The target is a TonB C-terminal domain-containing protein from Luteimonas, and the sequence used here may represent just one domain of it.

Target sequence: MTARRYACCILPCLAVALMACSHRTAGVQRAMVLPPMAQVHSVESNQRFLMASPIHDPDPTFPAGARLDGELRLCVGFVVDAEGAVRDVAADRAEQACADPADPAARPFVDAVTATLRNWRYFGGAVCTFPAGVDPDRDPRCEGAGVAVDAVPIRLRYTFTFSSERGGRVSRNTAGSAPAGSVR

The starting design is a helical minibinder of 72 residues: MNLEELFKRLNKFYFKNRKAAFEYIQKLYREFESEKDRLSPEEREAYEHLKEFLKKYPTEEAFSEYLYGPSQ

Predicted structure:
């Protein structure tokens, strides 16, 4: 029996060491991509868009029994409806680095993401309408008196990068230098 | 109240009064906690969710940074 957690030696480590077997290291990292809809969404000069913010958004876990050597990146879009629920979860190939969701090798990962995201919940997106004479840029959170806030559906997009490596050591992403897109 | 209703109430309150949203979350948590021995399984799921949320964002400052970002 070989114990290979972070160890190079094969034979004698088992005789004296409490070292575990070499393990696959698996991880999931996500990053938000701002939706194109925000770039084309037209608001009046007295309006602002208030972005949806997560209430509950756990990361998907690495699917049990799935095989992966290296990385798999998924592009996943979904809609946050006006009540903050997630709908229309779909993986796609919006970015060239994203796996083809129809590839059988991607299927367990697409399924894991889809199942997880269906349970996500948000403070939904909104359009804020400001009273006459109020500069919207002075109230970016739409908190001022007389501001009307109307919930709207919003499309969001994330990338999910699954990783796994044979032979025991995989460089896990360190969230400490993580992009701001580790979601707030 | 179950998880679905909890999330709808949080979202609805957030649109009504974002300044008071953290206080409202704390209020709901205290209401659940006061009855924790009598919660149905569905209500317990909602209670545990609020509990985990407040562990992650234990102050109004942490909650605000979560929603609006730090000074980035």
């Amino acid at each position: 029996m070989t114990a290979r957690r972070y160890a190079c030696c094969i034979l004698p480590c088992l005789a004296v060491a409490l070292m575990a077997c070499s393990h696959r290291t698996a991880g999931v990292q996500r990053a938000m991509v701002l939706p194109p809809m925000a770039q084309v969404h037209s608001v009046e000069s007295n309006q602002r868009f208030l972005m949806a913010s997560p209430i509950h958004d756990p990361d998907p876990t690495f699917p049990a029994g799935a095989r992966l050597d290296g990385e798999l990146r998924l592009c996943v879009g979904f809609v946050v409806d006006a009540e903050g629920a997630v709908r229309d979860v779909a993986a796609d190939r919006a970015e060239q680095a994203c796996a083809d969701p129809a590839d059988p090798a991607a299927r367990p990962f697409v399924d894991a993401v889809t199942a997880t995201l269906r349970n996500w919940r948000y403070f939904g997106g909104a359009v804020c309408t400001f009273p006459a004479g109020v500069d919207p840029d002075r109230d970016p959170r739409c908190e001022g008196a007389g501001v009307a806030v109307d919930a709207v559906p919003i499309r969001l997009r994330y990338t999910f990068t699954f990783s796994s490596e044979r032979g025991g050591r995989v460089s896990r992403n360190t969230a400490g230098s993580a992009p701001a897109g580790s979601v707030r | 109240m179950n998880l679905e209703e909890l999330f709808k109430r949080l979202n609805k309150f957030y649109f009504k009064n974002r300044k008071a949203a953290f206080e409202y979350i704390q209020k709901l948590y205290r209401e659940f906690e006061s009855e924790k021995d009598r919660l149905s399984p569905e209500e317990r799921e909602a209670y545990e969710h609020l509990k985990e949320f407040l562990k992650k964002y234990p102050t109004e400052e942490a909650f605000s940074e979560y929603l609006y970002g730090p000074s980035q």

The site spans strands and loops of the target. The strands present a largely nonpolar surface that includes Pro54, Ile55, His56 and Phe123, along with the charged Arg121. The loops contribute Gly124, Gly125 and the stretch from Arg141 to Glu143. The binder meets this surface with helices 1, 3 and 4 and the loop after helix 1.

Every structure and binding outcome here is computed, not measured. At each step, a script makes one replacement in the best design so far, which we call the reference.

Step 1 is H49F. The binder's His49, in helix 3, rests against the target's His56 and forms a hydrogen bond with it. Does predicted binding go up, go down or stay flat?

Result: Up, by a large margin. Phe49 gives up the hydrogen bond but lies against both Ile55 and His56. Elsewhere, the backbone of the binder's Leu67 loses its hydrogen bond to the target's Ser53. Covering Ile55 with a nonpolar ring seems to be worth more than these polar contacts. H49F joins the reference.

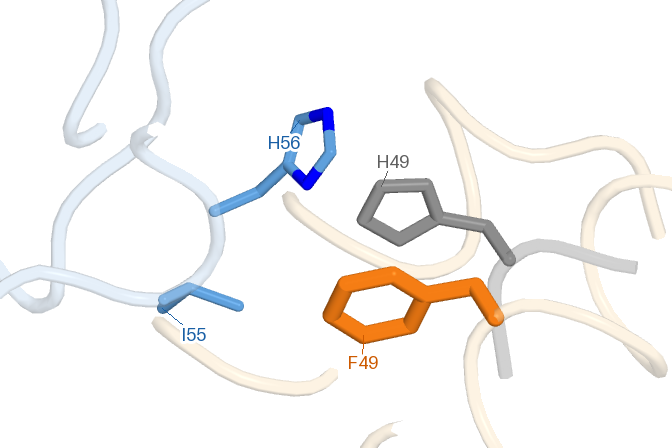
H49F beside the target's Ile55 and His56, with the old side chain in gray, the new one in orange and target residues in blue. These views use one predicted model apiece and draw its polar contacts as dashes; a bond that most other predictions lack is treated as absent in the text.

Step 2 is Y66W. The binder's Tyr66, in helix 4, sits against the target's Pro54 and hydrogen-bonds to its backbone. Would dropping this variant mean missing a better predicted binder?

Result: No, predicted binding declines, so it is dropped. Trp66 still touches Pro54 and also reaches Phe123, but the hydrogen bond is gone. The larger ring probably cannot make up for tyrosine's well-placed hydroxyl.

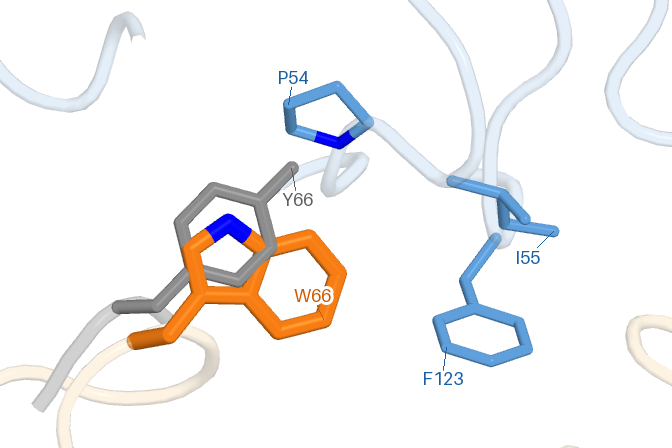
Y66W with the target's Pro54, Ile55 and Phe123.

Step 3 is L10I. In helix 1, the binder's Leu10 leans on the target's Ile55. Is its isomer tolerated without loss of predicted affinity?

Result: No, predicted affinity falls sharply, and Leu10 stays. Ile10 still touches Ile55, and the binder's Tyr66 even gains contact with the target's Phe123, so the contacts do not explain the drop. Isoleucine branches closer to the backbone, which may suit both the helix and the available space less well.

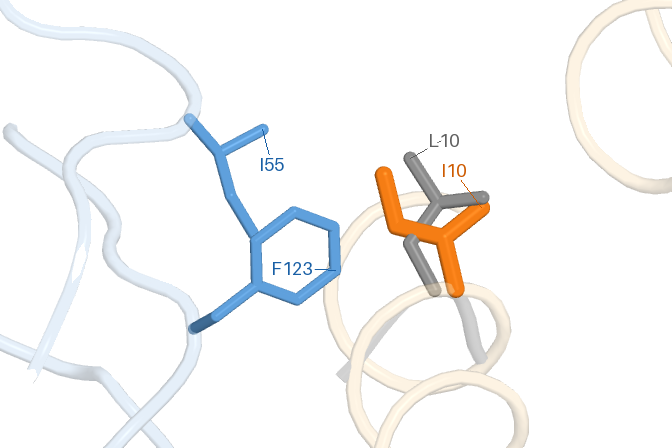
L10I with the target's Ile55 and Phe123.

Step 4 is F7Q. The binder's Phe7, in helix 1, nestles against the target's Ile55, His56 and Arg121. Does glutamine leave predicted binding intact?

Result: No, it is severely impaired in the prediction, and Phe7 is retained. The variant has no reliable bound arrangement from which to read contacts. A flexible, polar amide is presumably a poor substitute for a broad nonpolar ring on this patch.

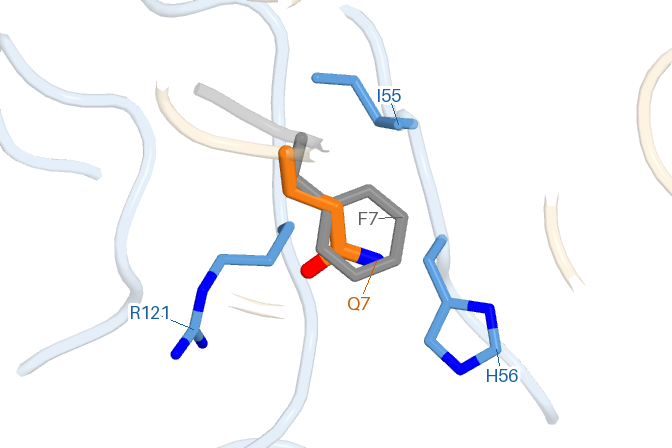
F7Q with the target's Ile55, His56 and Arg121.

Step 5 is S64I. The binder's Ser64, in helix 4, starts out hydrogen-bonded to the target's Arg141. In which direction, if any, does modelled binding change?

Result: Downward, so Ser64 remains. Ile64 lies against Arg141 but has no hydroxyl to offer it, and the binder's Phe15 loses touch with the target's Gly125. A small polar residue appears to suit this charged neighbor better than a bulky nonpolar one.

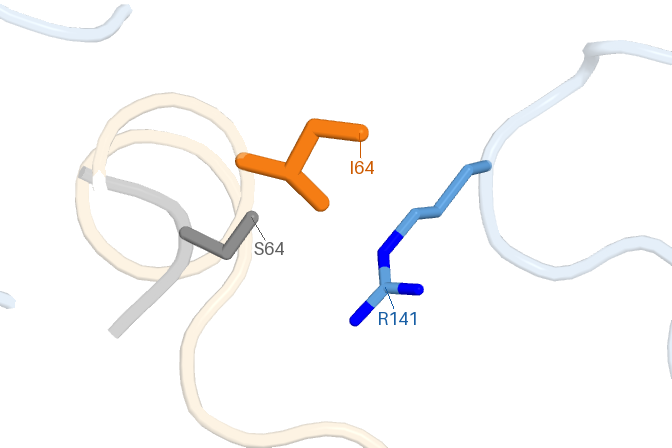
S64I with the target's Arg141.

Step 6 is E4D. The binder's Glu4, near the start of helix 1, forms a salt bridge with the target's Arg121. Which way would you expect a shorter acid to shift affinity?

Result: Upward; predicted affinity rises. Asp4 makes the same salt bridge, so the contacts alone do not account for the gain. With one fewer rotatable bond, aspartate may give up less freedom when it pairs with the arginine. The reference now carries H49F/E4D.

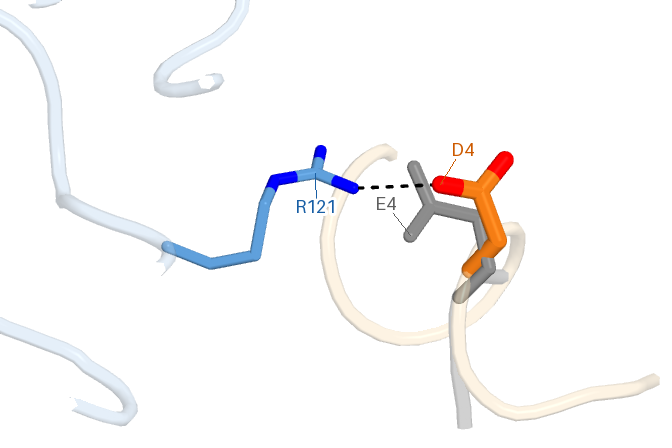
E4D with the target's Arg121.

Step 7 is F7L, another replacement for the binder ring that touches the target's Ile55, His56 and Arg121. Is computed binding up, down or flat?

Result: Down, and the reference keeps Phe7. Leu7 reaches the same target residues, and the binder's Lys8 gains contact with Arg121. Further along the helix, however, Asn11 loses a hydrogen bond to the backbone of the target's Ala82, and Phe15 parts from the target's Gly125. The smaller side chain may let helix 1 settle differently.

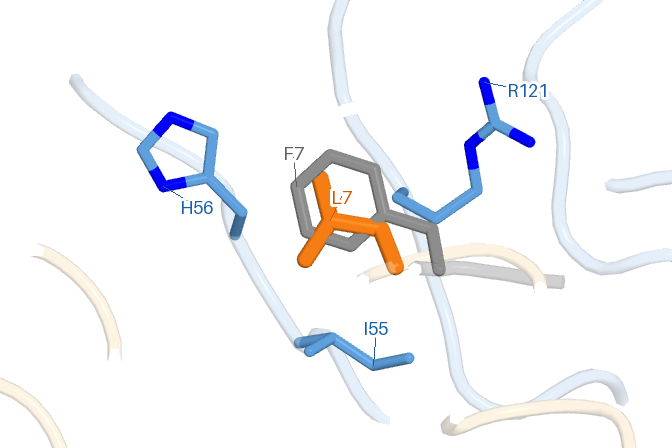
F7L with the target's Ile55, His56 and Arg121.

Step 8 is G69R. The binder's Gly69 lies in the loop after helix 4 and has no consistent contact with the target. If we set this variant aside, do we overlook a design predicted to bind better?

Result: No, modelled binding weakens, and Gly69 stays. Arg69 finds no lasting partner either, so the contacts offer no explanation. Glycine may allow a backbone turn at the end of the helix that arginine adopts less easily.

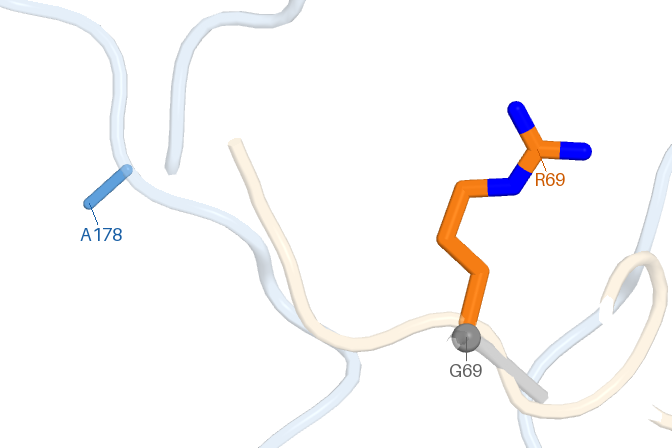
G69R with the target's Ala178.

Step 9 is F7Q again, this time in a reference containing Asp4. The binder's Phe7 still sits against the target's Ile55, His56 and Arg121. Is glutamine tolerated here without loss of computed affinity?

Result: No, the predicted loss is again large, and the variant is discarded. Once more, no trustworthy bound structure emerges. The change to Asp4 apparently does not compensate for losing the ring.

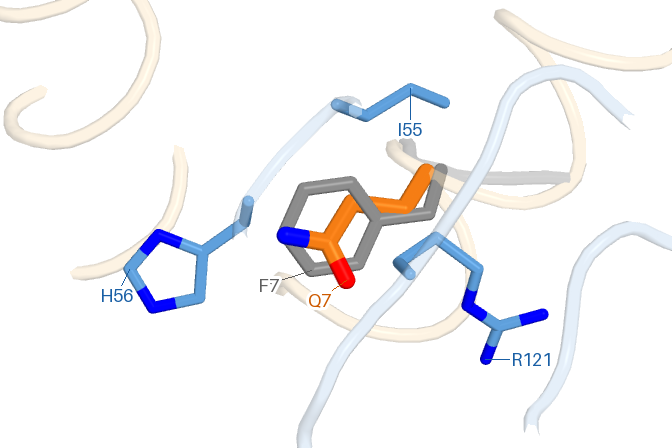
F7Q in the Asp4 design, with the target's Ile55, His56 and Arg121.

Step 10 is F63L. In helix 4, the binder's Phe63 meets the target's Phe123. Does leucine leave modelled binding intact?

Result: No, predicted binding suffers, so Phe63 is kept. Leu63 still touches Phe123, but the binder's Leu10 loses contact with the target's Ile55, and its Arg18 loses a hydrogen bond to the backbone of the target's Cys142. These wider changes suggest that the ring helps hold other parts of the binder in position.

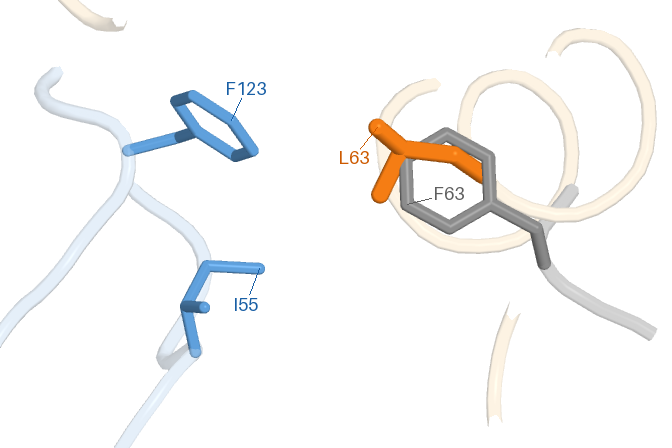
F63L with the target's Ile55 and Phe123.

Step 11 is D4H. The binder's Asp4 holds the salt bridge to the target's Arg121. What direction does predicted binding take, if it moves at all?

Result: Steeply downward, and Asp4 stays. His4 forms a hydrogen bond to Arg121 in place of the salt bridge. A hydrogen bond between the binder's Ser64 and the target's Arg141 reappears, without rescuing the variant. Since both acids fare better than the mostly neutral histidine, negative charge probably matters here.

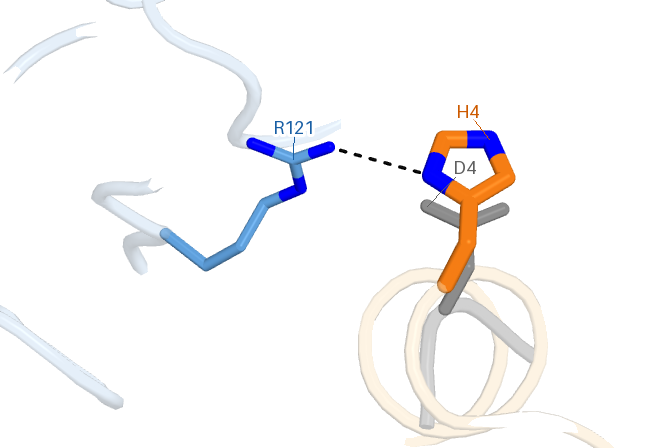
D4H with the target's Arg121.

Step 12 is L10Y, which puts an aromatic ring where the binder's Leu10 touches the target's Ile55. How is affinity expected to shift?

Result: Downward, with a large predicted drop, so Leu10 is retained. The variant's placement on the target is too uncertain to interpret. Together with L10I, this suggests a space that is sensitive to shape, where neither different branching nor extra bulk fits well.

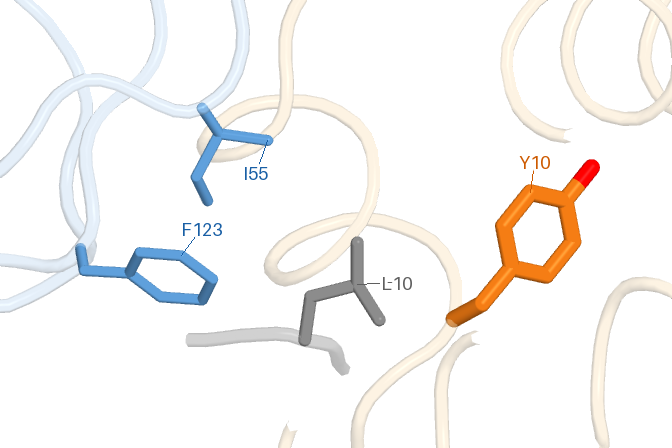
L10Y laid onto the earlier design's pose, with the target's Ile55 and Phe123.

Step 13 is F15M. The binder's Phe15, in helix 1, lies across the target's Gly124, Gly125, Ala126 and Ala151. Up, down or flat for predicted binding?

Result: Up. Met15 keeps contact with Gly124, Ala126 and Ala151, though not Gly125, and gains no new partner. The contacts leave the improvement unexplained, but a flexible nonpolar chain may follow this surface of small residues more comfortably than a rigid ring. The reference becomes H49F/E4D/F15M.

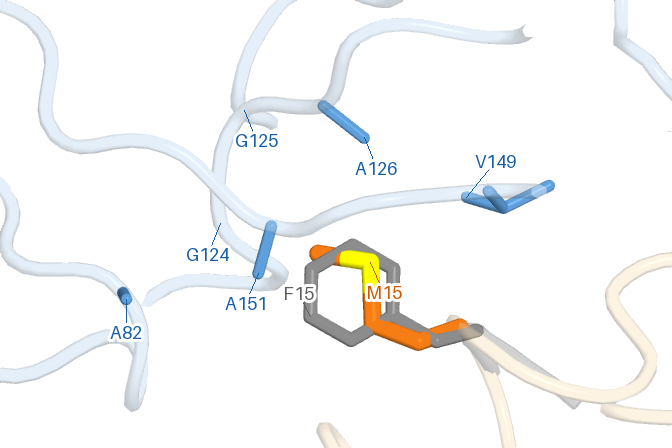
F15M with the target's Ala82, Gly124, Gly125, Ala126, Val149 and Ala151.

Step 14 is F53N. The binder's Phe53, in helix 3, only grazes the target's Ile55. Would passing over this variant cost us a better predicted binder?

Result: No, it is predicted to bind about as well, and the reference is unchanged. Asn53 also just brushes Ile55, which suggests that this position contributes little directly. The binder's Tyr66 loses its hydrogen bond to the target's Pro54 at no evident cost, so that bond may not be the whole story behind Y66W.

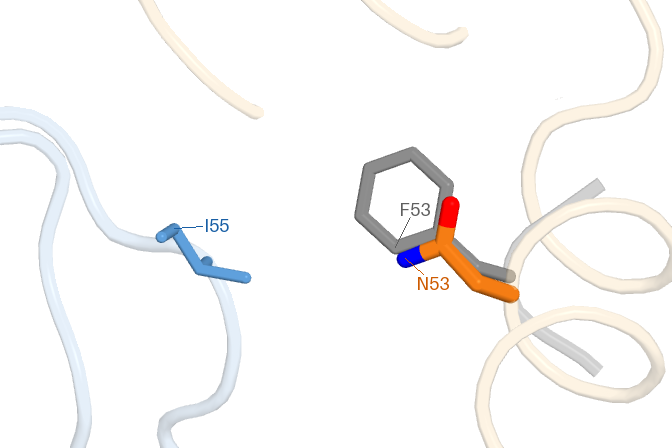
F53N with the target's Ile55.

Step 15 is R18Q. From the loop after helix 1, the binder's Arg18 hydrogen-bonds to the backbone of the target's Arg141 and Cys142, and rests against Cys142 and Val149. Is glutamine tolerated without a fall in predicted affinity?

Result: No, predicted affinity drops, and Arg18 remains. Gln18 makes only glancing contact with Arg141, Cys142, Glu143 and Val149. It likely lacks the reach, and the array of hydrogen-bond donors, that let arginine grip this loop's backbone.

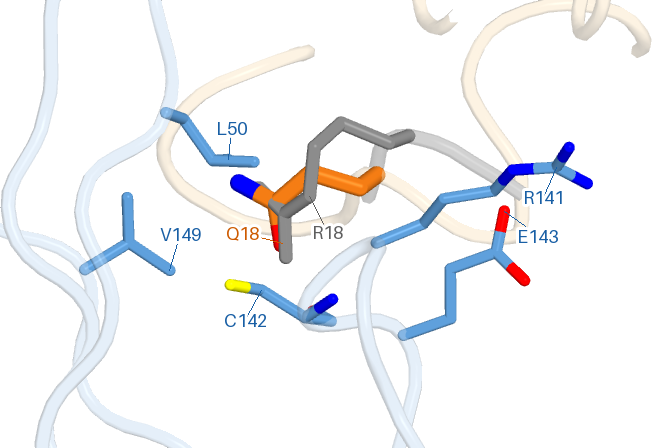
R18Q with the target's Leu50, Arg141, Cys142, Glu143 and Val149.

Step 16 is F7M, at the binder position that contacts the target's Ile55, His56 and Arg121. Does methionine leave computed binding intact?

Result: No, it weakens predicted binding, so Phe7 stays. Met7 touches Ile55 and Arg121 but misses His56. Leucine and methionine both cost less here than glutamine, suggesting that nonpolar character does part of the job and the broad, flat ring does the rest.

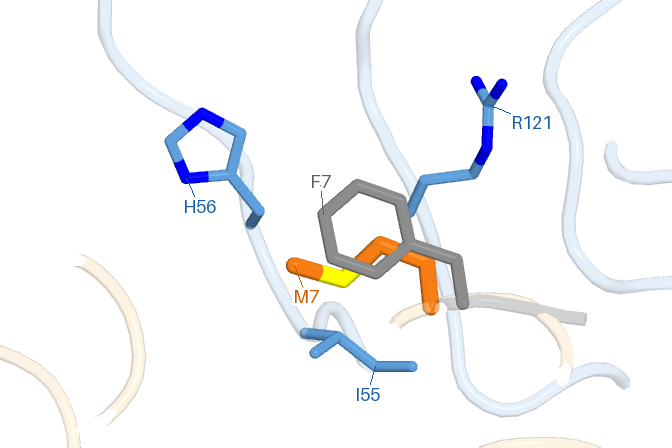
F7M with the target's Ile55, His56 and Arg121.

The best design overall is E4D/F15M/H49F, which is predicted to bind far better than the start and has a confidently modelled interface.

Final sequence: MNLDELFKRLNKFYMKNRKAAFEYIQKLYREFESEKDRLSPEEREAYEFLKEFLKKYPTEEAFSEYLYGPSQ

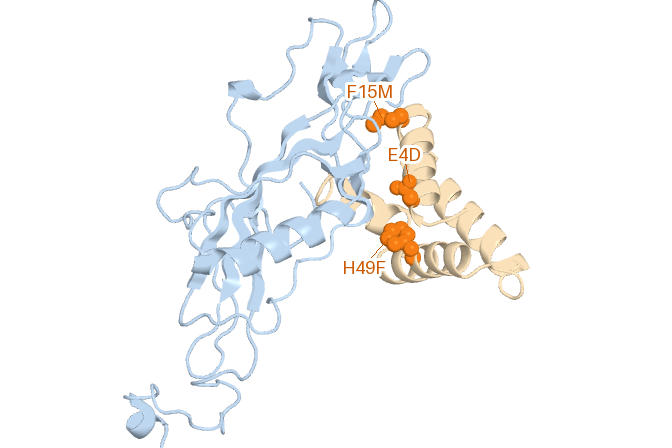
The final complex, with the target in pale blue, the binder in pale orange and the side chains that differ from the start as orange spheres.

So what does this target want from a binder? The predictions favor well-shaped nonpolar cover for its Ile55 and His56, supplied by the binder's Phe7, Leu10 and Phe49. Against the target's Phe123 they prefer phenylalanine to leucine at binder position 63, and beside its Pro54 they prefer tyrosine to tryptophan at 66. Over the small residues around the target's Gly124 and Ala126, a flexible methionine at 15 comes out ahead of a ring.

Among polar contacts, the predictions favor an acid at binder position 4 to pair with the target's Arg121, preferably aspartate. They also favor arginine at 18 to hold the backbone of the target's Arg141 and Cys142. The binder's Asn11, Tyr14, Lys19, Leu67 and Tyr68 contact the target too, but their preferences are untested, while position 53 accepts either a ring or a small amide.

The largest predicted penalties come from putting glutamine at binder position 7, changing the shape of Leu10, or trading the acid at 4 for histidine. The predictions also discourage isoleucine in place of Ser64 and arginine in place of Gly69, even though that glycine makes no steady contact with the target.